A phenylalanine on a β-strand lay at the centre of this site, with the strand's backbone open for pairing on one side and a helix on the other. The target was a DUF3303 domain-containing protein from a Chloroflexota bacterium, and the binder was a 63-residue minibinder. All structures and binding changes described here were predicted computationally, and none was confirmed by measurement.

Target sequence: MLNLVFRYQNETQANAEFKRQVEYLKEGPGIEVVRAEWRNADDGLWGFAVQGTGSEGNTVCGFAGVRGNTLTILVVDGPPDPSVEELFGALVERTLQ

Starting binder: MVDVEAQIDSNRSITAEAEDDDGDGLYDAVIVYTDKSKGKTVTITVFKVTLNEFIAILKELAQ

Here is the predicted structure of the unmutated complex.
């Protein structure tokens, strides 16, 4: 599982990539999407989270969030176990803070 | 210019500097992987990759 931080030179560049990432998550290539939702924070963070099942029955979760010049990407891929989704939820909540 | 940071675990990290010169969503990047437990540093240069292709490369390094 990966927690990636991308620091752009300006908000325009960060927002442009965020938009591409949201479209990618909505399409969910190779994933049977179970849950998709916007997650926003009062401090100006915009986020989009997807949870689903991969082609081999694995749990696949993805999150893209943008705040100012910073784009955060979370990728979680694990066995079909509730602890995988719990880890993803905890990572998303940590990012929203 | 985009600065990228990922911490895989207490000993392994990835940093990169990437640039989308044309604004078309394709990045040129220099990626540095460090494993402190093995004293190992790997540098990879990639050209004209989307962010999803870039993330896939980072996933391979993080295994």

The binder's first strand paired with the target's, hydrogen bonding to the backbone of target Val5 and Arg7. Binder Val2, Val4, Leu51 and Phe54 surrounded that phenylalanine, target Phe6. Binder Tyr27 reached target Tyr8 and Glu17, while the binder's helix covered target Leu2, Leu4, Ile73 and Val75. Every change below was made in the binder.

The first candidate, F54L with K59M, was expected to weaken the complex. Methionine kept the lysine's packing on target Leu2 and Val75, but the smaller leucine only grazed target Phe6. Binder Ile55 gained contact with that ring, apparently without making up the loss.

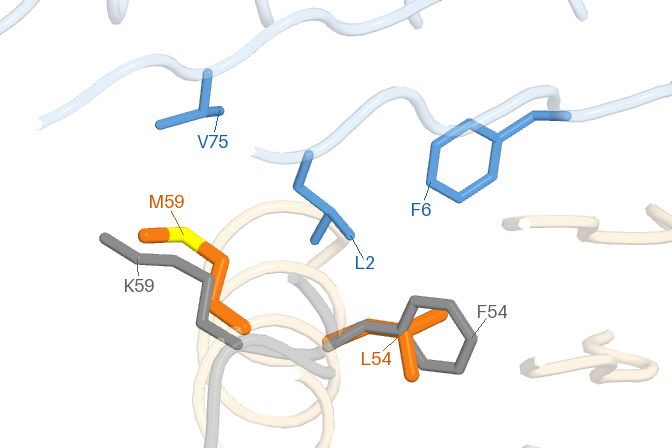
K59M and F54L beside target Leu2, Phe6 and Val75, with old side chains in gray, new ones in orange and target residues in blue. The close-ups each come from a single predicted structure, whose polar contacts are dashed; the description keeps to bonds found in a majority of the models.

Introduced together, A6V and Y27A severely impaired predicted binding. No reliable pose emerged. Alanine could supply neither the tyrosine's packing nor its hydrogen bonds to target Tyr8 and Glu17, though valine may also have crowded the strand pairing.

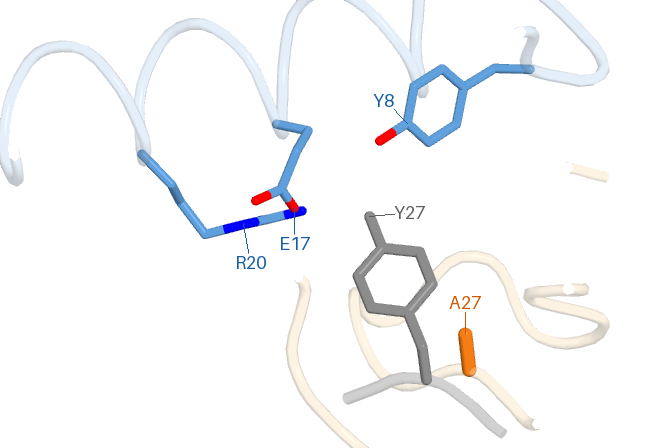
Y27A with target Tyr8, Glu17 and Arg20.

For V2K, Y27Q and N52Y, the computed consequence was a large loss. The binder could not be placed confidently. The changes put a charge where valine had covered target Phe6 and Tyr8, removed the ring at binder position 27, and replaced an asparagine that had hydrogen bonded to target Gln21.

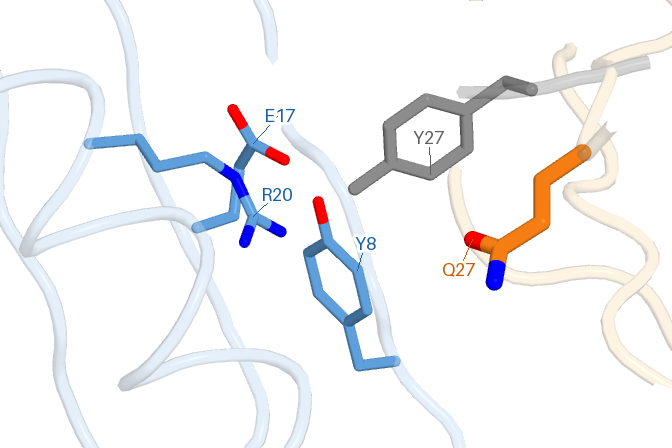
Y27Q laid onto the earlier design's pose, with target Tyr8, Glu17 and Arg20.

The V2Q, L51Y and K59R candidate was dropped, modelled as binding far worse. Its pose was uncertain. Glutamine and tyrosine both brought polar groups to positions that had packed on target Phe6, a possible burial cost that could not be separated from the arginine's effect.

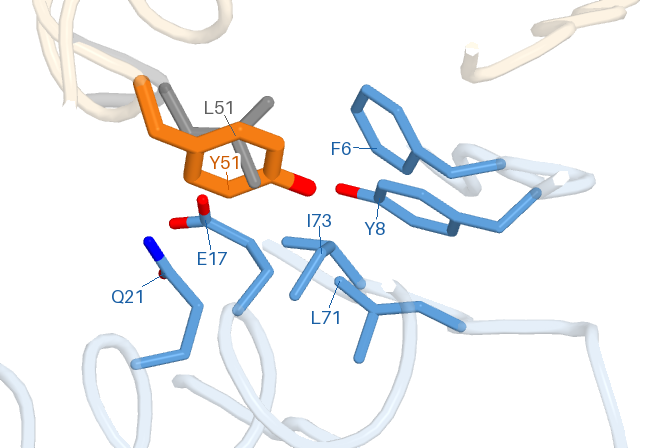
L51Y laid onto the earlier design's pose, with target Phe6, Tyr8, Glu17, Gln21, Leu71 and Ile73.

The G23E candidate's affinity was estimated to be lower than that of the running best. Neither residue touched the target consistently, so contacts did not explain this. The binder's loop may have needed glycine's backbone freedom.

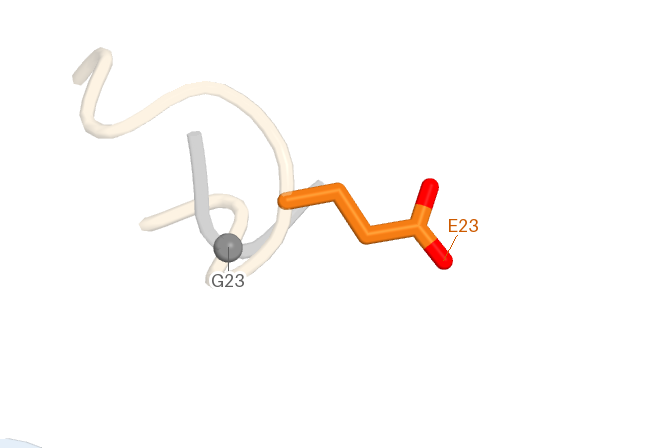
G23E, with no target residue close enough to be drawn.

With M1Q and V2D introduced, binding was predicted to weaken. No dependable pose was found. Methionine had rested against target Gln9 and valine against target Phe6 and Tyr8, where a charged aspartate would probably be costly to bury.

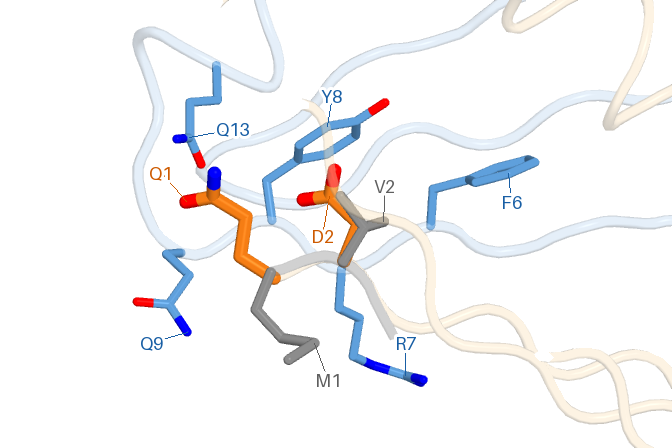
V2D and M1Q laid onto the earlier design's pose, with target Phe6, Arg7, Tyr8, Gln9 and Gln13.

D3N, E5Y and I55M were together expected to loosen the complex. The pose was again unclear. Two acids were removed near target Arg7, one of them its salt-bridge partner, and a flexible methionine replaced the isoleucine on target Leu4 and Ile73.

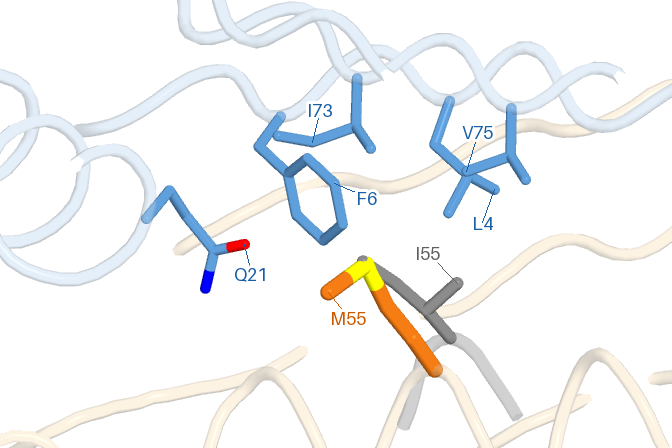
I55M with target Leu4, Phe6, Gln21, Ile73 and Val75.

Combining V2L, D3Y and K59Y greatly impaired modelled binding. Without a trustworthy pose, the cause stayed open. All three residues were bulkier than their predecessors and may have fitted poorly along target Phe6 to Tyr8, or against target Leu2 and Val75.

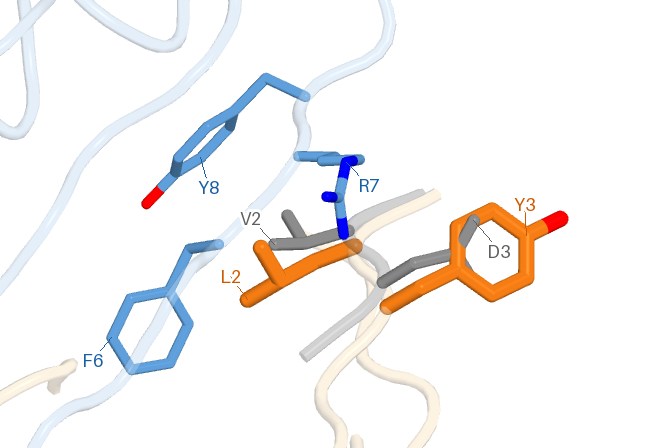
V2L and D3Y with target Phe6, Arg7 and Tyr8.

V2P, E5L and K59G brought a steep predicted loss. No binding mode could be assigned with confidence. Proline tends to disrupt strands, leucine could not form the salt bridge to target Arg7, and glycine left no side chain to cover target Leu2 and Val75.

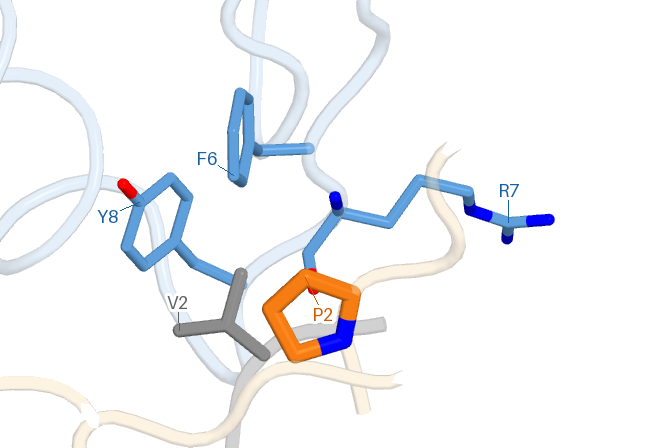
V2P with target Phe6, Arg7 and Tyr8.

The M1S and D24G candidate was kept, predicted to bind better, and became the running best. Where methionine had only packed on target Gln9, serine hydrogen bonded to it through both backbone and side chain. The new glycine brushed target Arg20 and may have eased the binder's loop. Either change could have been responsible.

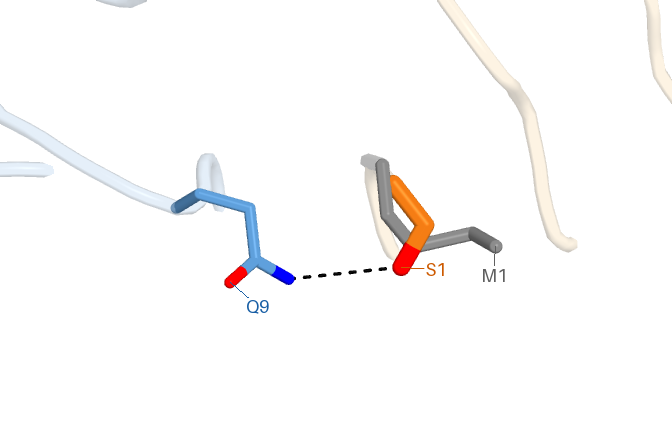
M1S with target Gln9.

The affinity of the F54Y candidate was estimated to fall below that of the running best. Tyrosine still packed on target Phe6, and binder Gln7 gained a backbone hydrogen bond to target Asn3, but binder Ile55 lost target Leu4 and Ile73. The added hydroxyl seemed to have disturbed the helix's packing.

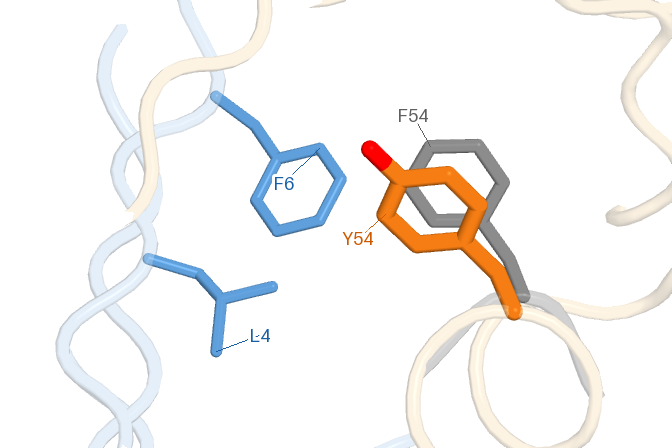
F54Y with target Leu4 and Phe6.

When D3H and A62G were introduced, computed binding weakened. Histidine kept the backbone hydrogen bond to target Arg7, and binder Val2 gained contact with that residue. However, an acid near the arginine was gone, and glycine, which also tends to destabilize helices, gave up alanine's packing on target Leu2.

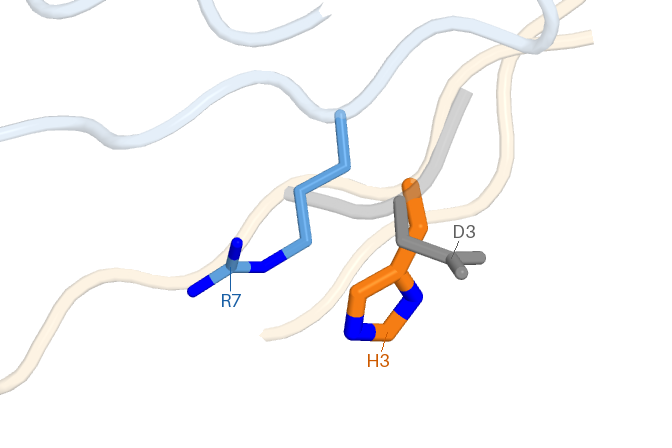
D3H with target Arg7.

Q7A, Y27R and F54Y were expected to weaken the complex greatly. No convincing pose remained. Binder Gln7 had hardly touched the target and F54Y had been unfavorable alone, so losing the tyrosine's hold on target Tyr8 and Glu17 plausibly deepened the loss.

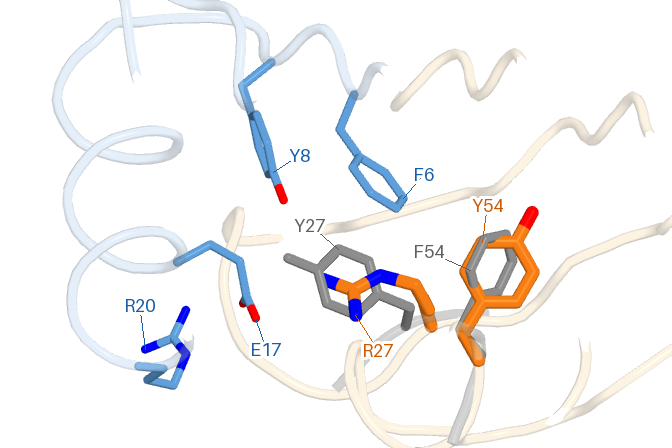
Y27R and F54Y with target Phe6, Tyr8, Glu17 and Arg20.

Added together, D3E and S13R improved predicted binding, and both were carried forward. Glutamate made the same backbone hydrogen bond to target Arg7 as aspartate, and binder position 13 had no lasting target contact before or after. The contacts left the gain unexplained, although glutamate generally suits strands better than aspartate.

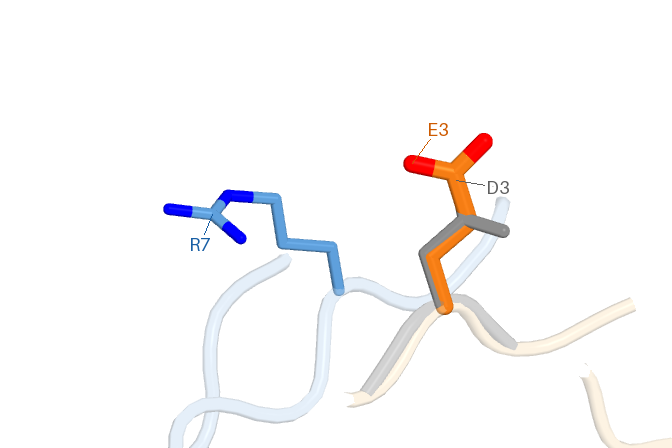
D3E with target Arg7.

For S1N with G25Y, the modelled consequence was a large loss. Asparagine hydrogen bonded to target Gln9, which the serine only skimmed in this comparison. Tyrosine packed on target Arg20, whose hydrogen bond to the binder's backbone moved from Gly23 to Gly24. Added contacts could not account for the loss, but replacing a glycine may have strained the binder.

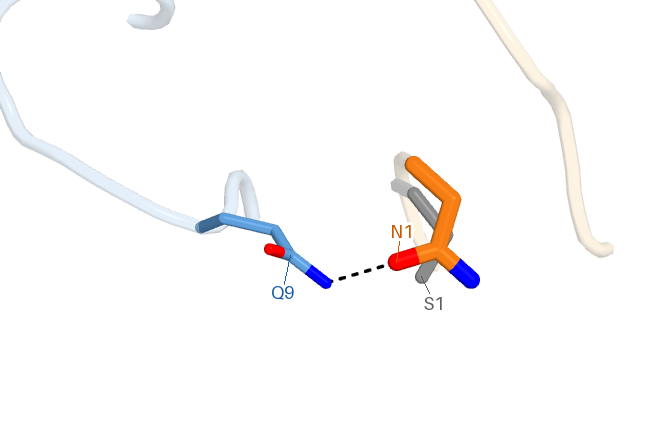
S1N with target Gln9.

The A6S candidate was retained, with stronger predicted binding. Alanine had made only glancing contact with target Asn3 and Leu4, whereas serine hydrogen bonded to the backbone of the first and packed on the second. This lone change probably secured the end of the strand pairing, although binder Tyr27 packed less on target Tyr8.

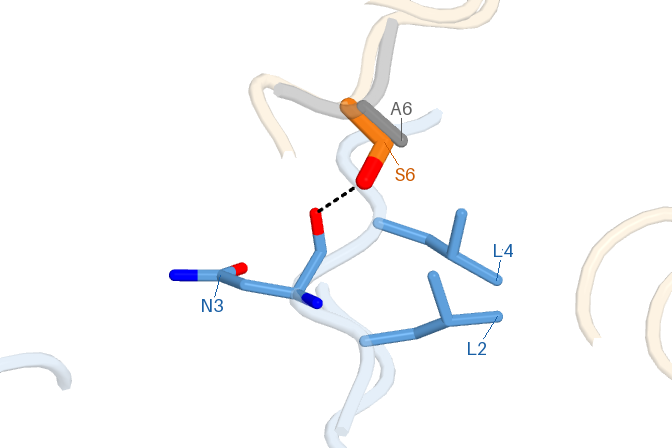
A6S with target Leu2, Asn3 and Leu4.

With D20L, G24K and L51F, affinity was estimated to exceed that of the running best, and all three were carried forward. Binder Leu20 packed on target Tyr8 and Gln13, where aspartate had merely grazed target Arg20. Binder Phe51 kept leucine's contacts with target Phe6, Glu17 and Gln21 and also reached target Leu71 and Ile73. Binder Lys24 made no regular contact.

Nearby, binder Ile55 traded target Ile73 for Phe6, and binder Ala62 settled on target Leu2. Binder Glu5 lost its salt bridge, and binder Tyr27 its packing on target Glu17. Broader hydrophobic burial probably outweighed these losses, though no change was isolated.

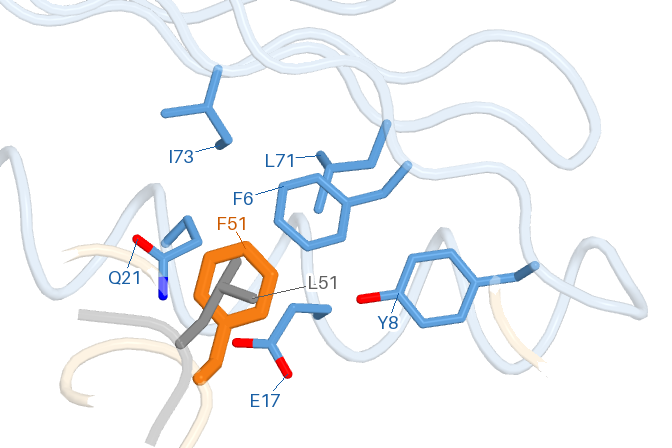
L51F with target Phe6, Tyr8, Glu17, Gln21, Leu71 and Ile73.

Once E3D and A62L were introduced, binding was predicted to weaken. Aspartate kept the backbone hydrogen bond to target Arg7, and binder Glu5 regained its salt bridge. Leucine, despite its size, touched target Leu2 less than alanine had, so a poorer fit there or a less favorable strand residue may have been responsible.

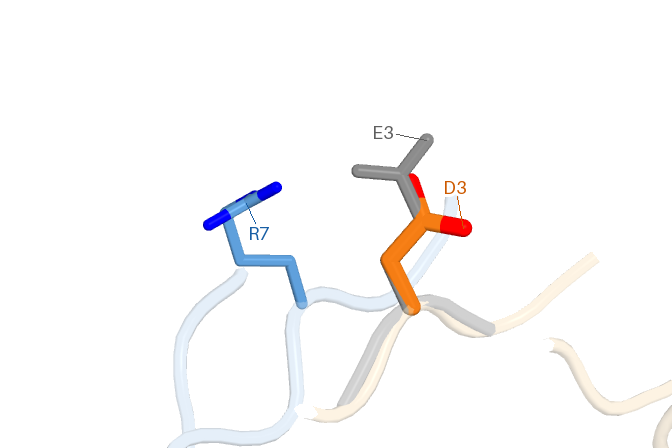
E3D with target Arg7.

The best design overall carried M1S, D3E, A6S, S13R, D20L, D24K and L51F. It was predicted to bind far better than the start, with a confidently modelled interface.

Final binder: SVEVESQIDSNRRITAEAELDDGKGLYDAVIVYTDKSKGKTVTITVFKVTFNEFIAILKELAQ

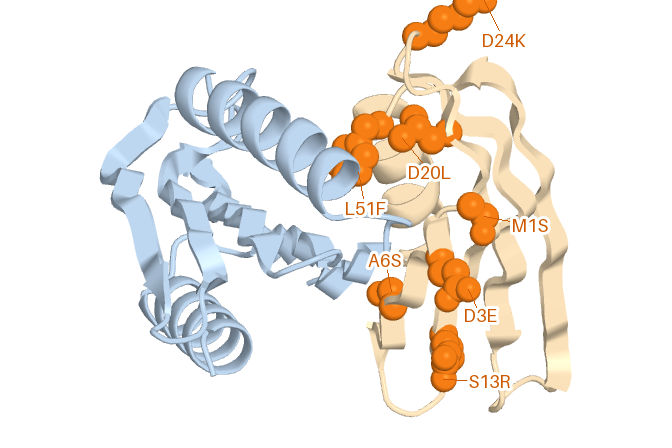
The whole final complex, with the target in pale blue, the binder in pale orange and side chains that differ from the start as orange spheres.

Taken together, the predictions favored a binder that paired with the target's strand and enclosed target Phe6 in nonpolar side chains. On the binder's strand, that meant valines at 2 and 4, backbone hydrogen bonds from glutamates at 3 and 5, and a small hydrogen-bonding serine at 6. The salt bridge to target Arg7 appeared dispensable. On the binder's helix, they favored phenylalanines at 51 and 54, with Ile55, Leu58, Lys59 and a small Ala62 covering target Leu4, Leu2 and Val75. Binder Leu20 and Tyr27 held target Tyr8, the tyrosine also hydrogen bonding to target Glu17, while binder Asn52 met target Gln21 and Tyr24.

The predictions disfavored tyrosine at binder position 54 and glutamate in place of binder Gly23. Every candidate that replaced binder Val2, Tyr27 or Lys59 also fared worse, as did those that replaced binder Gly25 or Ala62, but these changes always came with others and so offered less certain grounds for caution.